# A nanobody at the phosphorylation site of HPr

A methionine on a helix, with a phenylalanine one turn away, gives this site a greasy face beside a β-strand. The target is the HPr component of the phosphotransferase system (PTS) of Bacillota.

Target sequence: MVKRNIVLGNVANVQEFNRICGHMDFDVDLAQGKYLVDAKSIMGIFSLDMEKPLELCANTNDEALIDEKFKAFIQ

Starting nanobody: QVQLQESGGGLVQPGSSLRLSCAASGFTFEDYVMHWVRQAPGKGPEWVSSISGSGSRTNYATSVKGRFSISRDNPSKTLYLQMNSLRPEDSAVYYCARYQPKEIGSDSGNKEYRGQGTQVTVSS

A model of the two together, with the target as the first chain:
Amino acid sequence: MVKRNIVLGNVANVQEFNRICGHMDFDVDLAQGKYLVDAKSIMGIFSLDMEKPLELCANTNDEALIDEKFKAFIQ
Amino acid sequence: QVQLQESGGGLVQPGSSLRLSCAASGFTFEDYVMHWVRQAPGKGPEWVSSISGSGSRTNYATSVKGRFSISRDNPSKTLYLQMNSLRPEDSAVYYCARYQPKEIGSDSGNKEYRGQGTQVTVSS
Repeated sequence: MVKRNIVLGNVANVQEFNRICGHMDFDVDLAQGKYLVDAKSIMGIFSLDMEKPLELCANTNDEALIDEKFKAFIQ
Repeated sequence: QVQLQESGGGLVQPGSSLRLSCAASGFTFEDYVMHWVRQAPGKGPEWVSSISGSGSRTNYATSVKGRFSISRDNPSKTLYLQMNSLRPEDSAVYYCARYQPKEIGSDSGNKEYRGQGTQVTVSS
């Protein structure tokens, strides 16, 4: 499990983030407070507060892939 | 039992307006973020817009921002989508949707609910 803190901030970033998640061969979740949503579901993402930090939870051991693909969103 | 029923679609010319409605029942409507999604033939689902439970926060896909307006009436448990300046690329079946996030420590998973949809066709 690779975890990173991210901020999405706006709709354009959410749409690009979700597109990247859809190409991953593993589950990707977002955590915020008590909630956990499927990052491959754009409705799930918009159920959270996009202006606040989120925790990316990727079901992989490949830290380099996560840092490469999600670099634009990682804090 | 969660039920969502979309209505208000039709065949219109480019530049026209339509107002979609979604009647909700079987849940505490005002507690949930509600969404519109659309699906054109041969394409995957495309998110259109979302609105917070109170109605205070709205988000739109970049393809519809400035033309579409989402709203809700919590007393009547109704979600709306006002669609202005319609284009042929807006042609799709439009679905009203509710997403239920998983709570950490809960046995329930994420859940998506949507209605049967309403057809919007924009053609000259």

Numbering is sequential along each chain and follows no antibody scheme. Every structure and outcome here is a prediction, with no binding experiment behind it.

Initially, binder His35, Val37, Ala97, Tyr99 and Glu112 surround target Met43, while binder Trp47 and Asn59 cover target Val11 and Phe46. The binder's CDR3 loop runs along target Lys34 to Val37. Each trial modifies the best design so far and is compared with it, and only improvements carry forward.

## CDR3 and the target strand

Problem: What does R57S+Y99L+N110Y do to the starting design?

Solution: Predicted affinity falls. Binder Tyr110 gains a hydrogen bond to target Ser41, but the smaller Leu99 no longer reaches target Val37, and Ser57 loses a glancing contact with target Asp49. Thinner packing against the strand may be the cost.

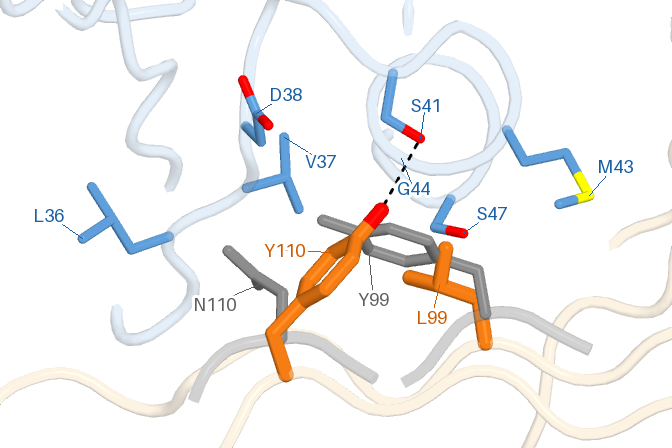
Y99L+N110Y near target Val37, Ser41 and Met43, with old side chains gray, new ones orange and target residues blue. Throughout, dashed lines are the polar contacts of just the one model drawn; the discussion ignores those that don't recur across predictions.

Problem: How does V33P+Q100E+K102R fare?

Solution: It scores below the start. Binder Arg102 adds a salt bridge to target Asp29 and packing against Leu36, while binder Pro33 and Glu100 make no lasting contact. The contacts do not explain the drop.

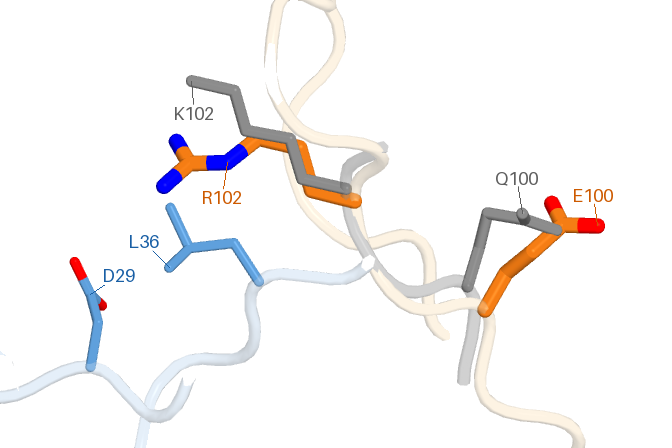
K102R+Q100E with target Asp29 and Leu36.

Problem: Does reversing a CDR3 charge with D107R matter?

Solution: Predicted binding is essentially unchanged. Neither side chain holds onto the target, and the starting design stays.

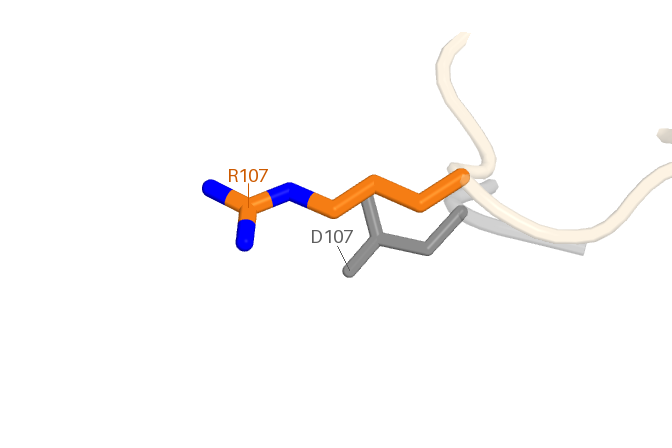
D107R, with no target residue near enough to draw.

Problem: What follows from I104P alone?

Solution: Predicted affinity rises, and the replacement is kept. Binder Ile104 lies against target Lys34 and Tyr35 and makes a backbone hydrogen bond to Lys34. Proline, which lacks a backbone NH, only grazes that lysine, and binder Glu103 loses its salt bridge to it.

In exchange, binder Lys102 packs against target Leu36, binder Asn110 bonds to that leucine's backbone, and binder Arg57 meets target Asp49. Proline's rigid ring may settle the loop into a more suitable shape.

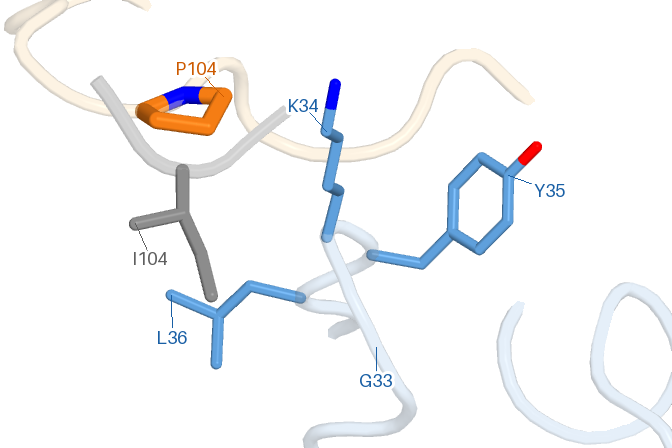
I104P beside target Gly33, Lys34, Tyr35 and Leu36.

## The helix face and the loops around it

Problem: With proline in place, what does H35F+K102W+P104Q do?

Solution: Predicted binding is greatly reduced. In CDR1, Phe35 still touches target Met43 and Phe46 but cannot make histidine's hydrogen bond to target Ser47. Binder Trp102 loses the salt bridge that lysine now makes with target Asp29. These polar losses plausibly matter, even though binder Gln104 restores the backbone bond to target Lys34.

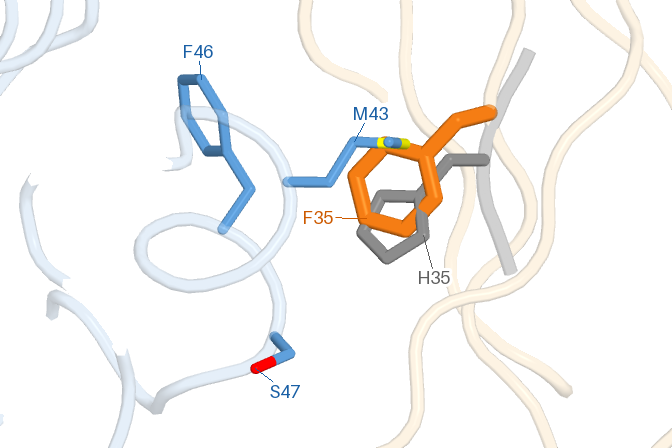
H35F against target Met43, Phe46 and Ser47.

Problem: Where does N59Y+K102R+G109K land?

Solution: It outperforms the best design so far in silico, and all three replacements carry forward. In CDR2, Tyr59 covers target Val11 and Phe46, as asparagine does. Binder Arg102 keeps lysine's partners, Lys109 has none, and Ser50 gains contact with target Phe46. An aromatic ring may suit that hydrophobic patch, but no replacement is isolated here.

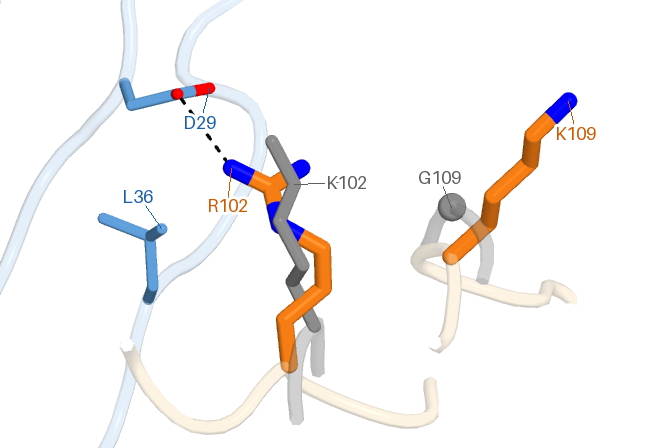
K102R+G109K with target Asp29 and Leu36.

Problem: What about V33H+Y59L+P104Y?

Solution: It scores far below the best design so far. Binder Leu59 adds target Met50, but His33 only brushes target Ser47. Binder Tyr104 regains the backbone bond to target Lys34, while both it and Asn110 let go of target Leu36, suggesting that the loop arrangement seen with proline is undone.

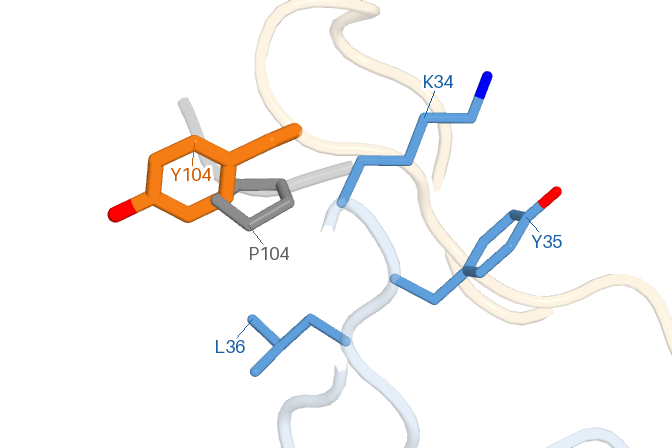
P104Y beside target Lys34, Tyr35 and Leu36.

Problem: How is S50W+P101F+P104E judged?

Solution: The calculation strongly disfavors it. Binder Trp50 bonds to the backbone of target Phe46, and binder Phe101 extends to target Ser47 and Leu48. However, binder Glu104 leaves target Leu36, and binder Tyr99 loses its bond to the backbone of target Asp38. Added contacts can come with losses elsewhere.

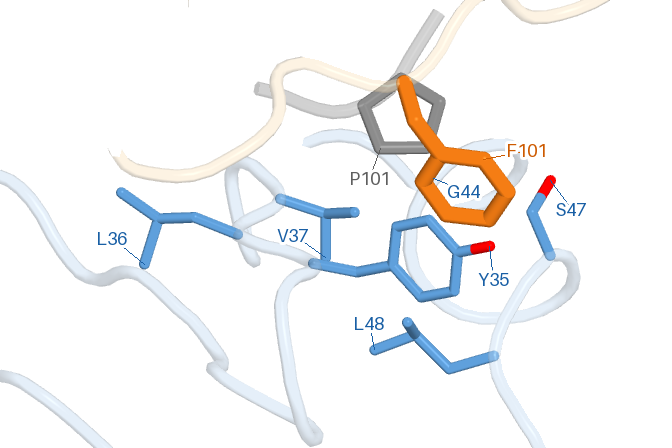
P101F among target Tyr35, Val37, Ser47 and Leu48.

Problem: What comes of Y59Q+R102H+P104W?

Solution: Predicted affinity falls sharply. Binder Gln59 keeps the same partners and Trp104 spreads over target Lys34 to Leu36, but binder His102 makes no salt bridge to target Asp29. Losing that charge pair, the proline or the tyrosine ring could each contribute.

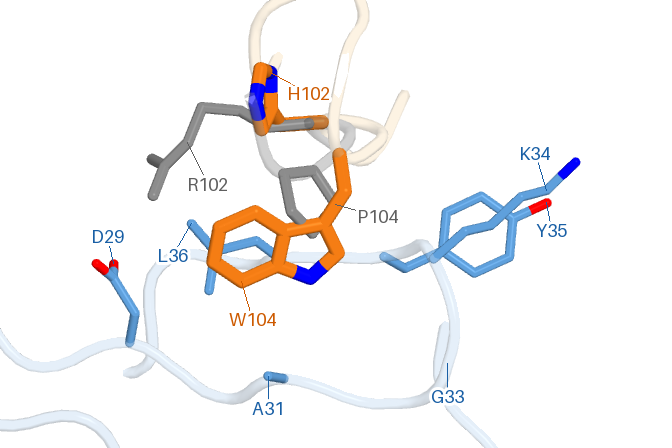
P104W+R102H near target Asp29, Lys34, Tyr35 and Leu36.

Problem: What does V33P do by itself?

Solution: It scores about level and is not adopted. Proline rests against target Ser47 as valine does, and an added hydrogen bond from binder His35 to that serine brings no clear gain.

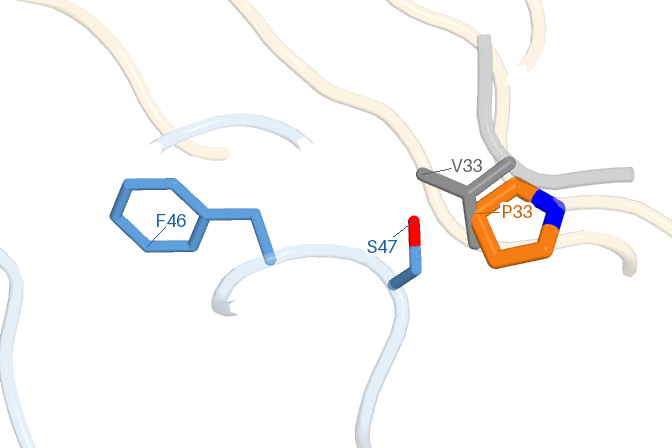
V33P beside target Phe46 and Ser47.

## Around target Asp29 and Leu36

Problem: What happens with R102W alone?

Solution: The variant underperforms in silico. Tryptophan preserves the packing and backbone bond with target Leu36 but loses the salt bridge to target Asp29. Binder Pro104 and Asn110 also lose contacts, so the charge pair may help anchor the loop.

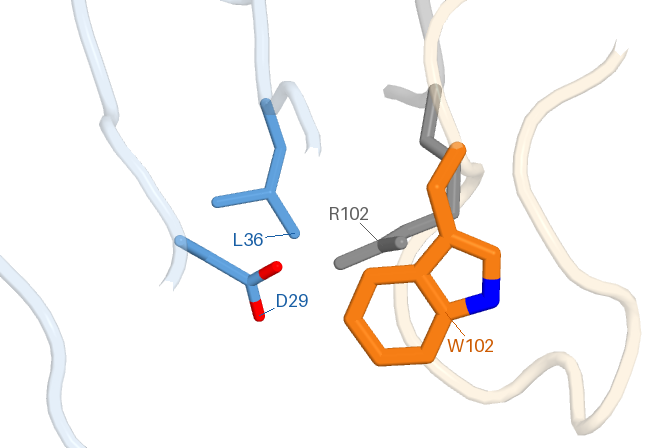
R102W with target Asp29 and Leu36.

Problem: How does P101S+R102Y+P104V compare?

Solution: Predicted binding is reduced. Each replacement sheds a target partner: Val37 for the serine, Asp29 for the tyrosine and Lys34 for the valine. Their shares of the loss cannot be separated.

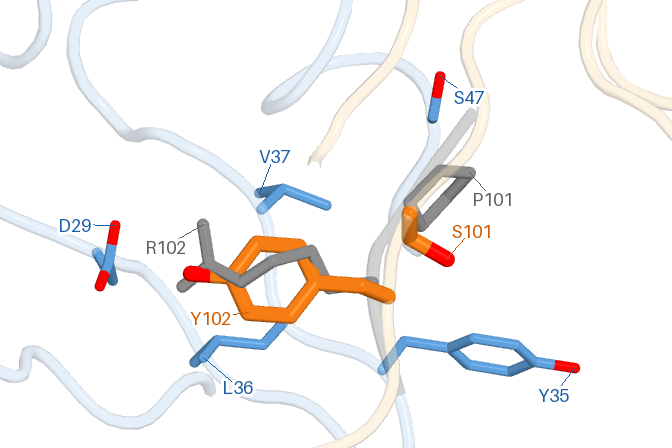
R102Y+P101S near target Asp29, Tyr35, Leu36 and Val37.

Problem: And R57S+Y59L+R102F?

Solution: It underperforms by a wide margin in silico. Binder Phe102 cannot form the salt bridge with target Asp29, and Ser57 gives up a faint contact with target Asp49. Binder Leu59 keeps tyrosine's partners, but Ser50 slips off target Phe46, so both CDR2 and CDR3 may suffer.

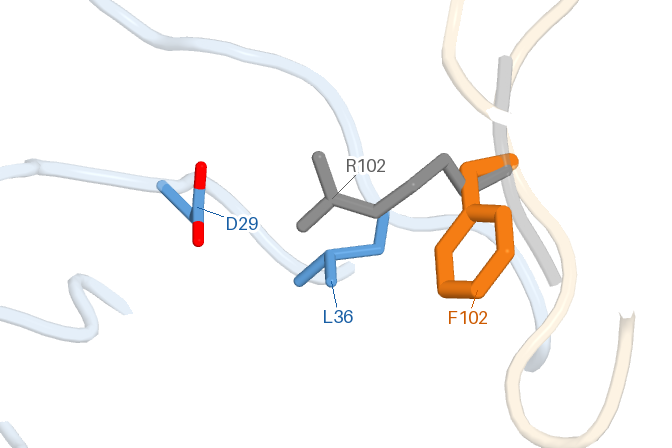
R102F with target Asp29 and Leu36.

Problem: What does a polar, neutral side chain do in R102Q?

Solution: Predicted affinity falls. Like tryptophan, glutamine holds target Leu36 and loses the salt bridge to target Asp29. When such different side chains share an outcome, the missing positive charge is the likely cause.

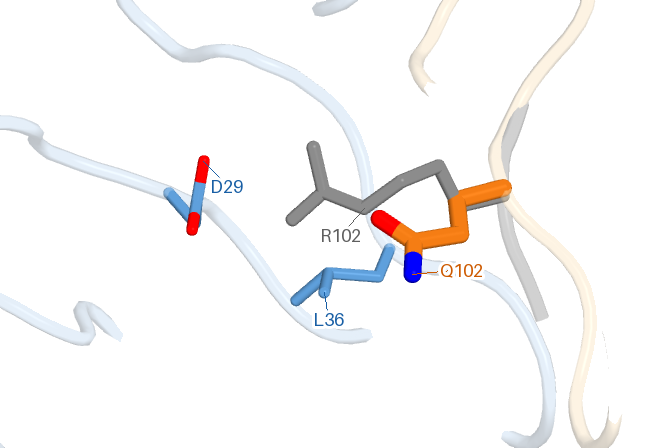
R102Q with target Asp29 and Leu36.

## Between the strand and the helix

Problem: What is the effect of V33P+P101Y+D107R?

Solution: Predicted binding is improved, and all three are kept. Binder Tyr101 retains target Tyr35 and Val37, reaches across to Ser47 and Leu48, and hydrogen-bonds to the serine's backbone. Binder Pro33 still touches that serine, and Arg107 stays free.

The earlier neutral results for V33P and D107R point toward the tyrosine, though it is not tested alone. Phenylalanine reaches the same residues, without the hydrogen bond, in a strongly disfavored combination, so reach alone is no guarantee.

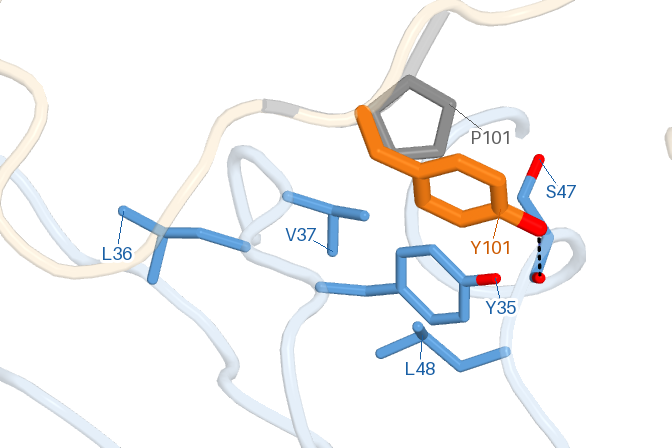
P101Y among target Tyr35, Val37, Ser47 and Leu48.

Problem: Where does A97Y+Y101T+R102F stand?

Solution: It is disfavored by the calculation. Binder Tyr97 touches target Met43 as alanine does, while Thr101 falls short of target Ser47 and Leu48. Binder Phe102 trades its salt bridge for broader packing. A new salt bridge from binder Arg107 to target Asp27 apparently does not compensate.

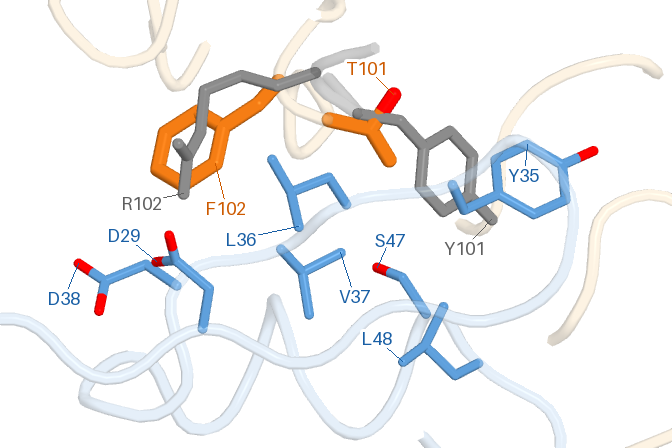
R102F+Y101T near target Asp29, Leu36, Val37 and Ser47.

Problem: What does R57K+Y59M+Y101V bring?

Solution: Predicted affinity drops steeply. Binder Lys57 keeps a salt bridge to target Asp49 but loses the packing there, and Met59 misses target Met50. Binder Val101 touches only the strand, which again suggests value in spanning to the helix.

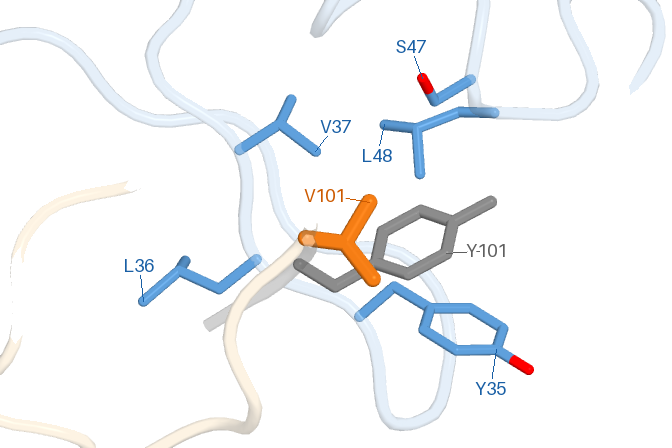
Y101V with target Tyr35, Val37, Ser47 and Leu48.

Problem: How does Y59R+Y99F+E112Q turn out?

Solution: It scores far below the best design so far. Lacking a hydroxyl, binder Phe99 loses the bond to the backbone of target Asp38, and binder Gln112 loses the bond to target Ser41. Packing persists, and binder Arg59 adds a salt bridge to target Glu51. The lost hydrogen bonds may matter more, though the replacements are not separated.

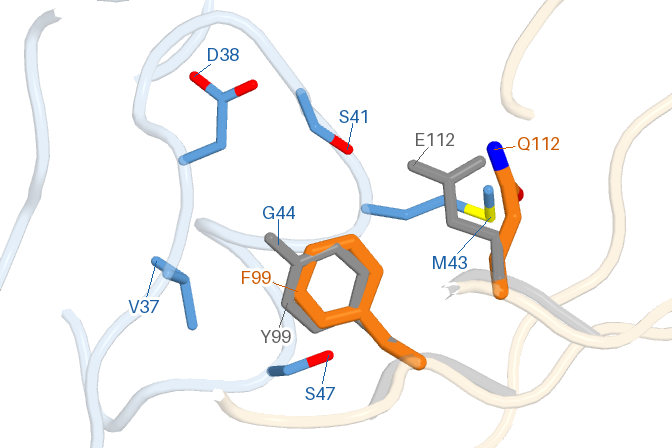
Y99F+E112Q around target Asp38, Ser41 and Met43.

## The whole interface

The best design overall carries V33P+N59Y+P101Y+K102R+I104P+D107R+G109K. It scores far above the start, and its interface is predicted with confidence.

Final nanobody: QVQLQESGGGLVQPGSSLRLSCAASGFTFEDYPMHWVRQAPGKGPEWVSSISGSGSRTYYATSVKGRFSISRDNPSKTLYLQMNSLRPEDSAVYYCARYQYREPGSRSKNKEYRGQGTQVTVSS

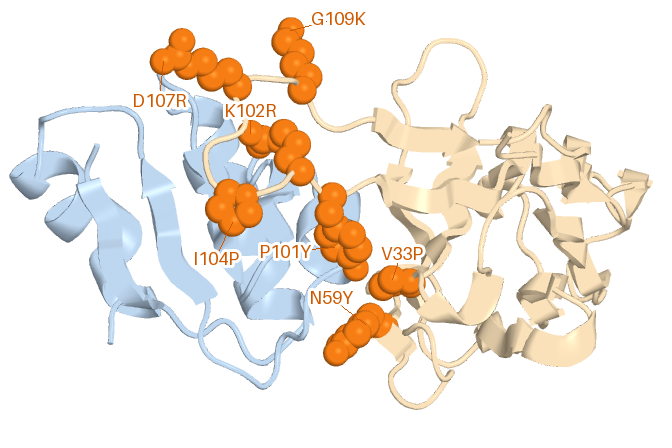
The final complex, with the target pale blue, the binder pale orange and side chains that differ from the start as orange spheres.

The predictions favor hydrophobic cover edged with hydrogen bonds. Binder His35, Ala97, Tyr99 and Glu112 enclose target Met43, with the three polar residues bonding to target Ser47, Asp38 and Ser41, respectively. Aromatic binder Trp47 and Tyr59 cover target Val11 and Phe46, binder Tyr101 spans strand and helix, and binder Arg57 pairs with target Asp49.

The clearest evidence, from single replacements, favors a positive side chain at binder position 102, facing target Asp29, and proline at 104. Binder positions 33 and 107 tolerate proline and arginine, respectively. The calculations disfavor a neutral residue at 102, as well as combinations that remove the binder's Pro104, replace Tyr59, shorten Tyr101 or strip the hydrogen bonds around target Met43, even when new contacts appear elsewhere.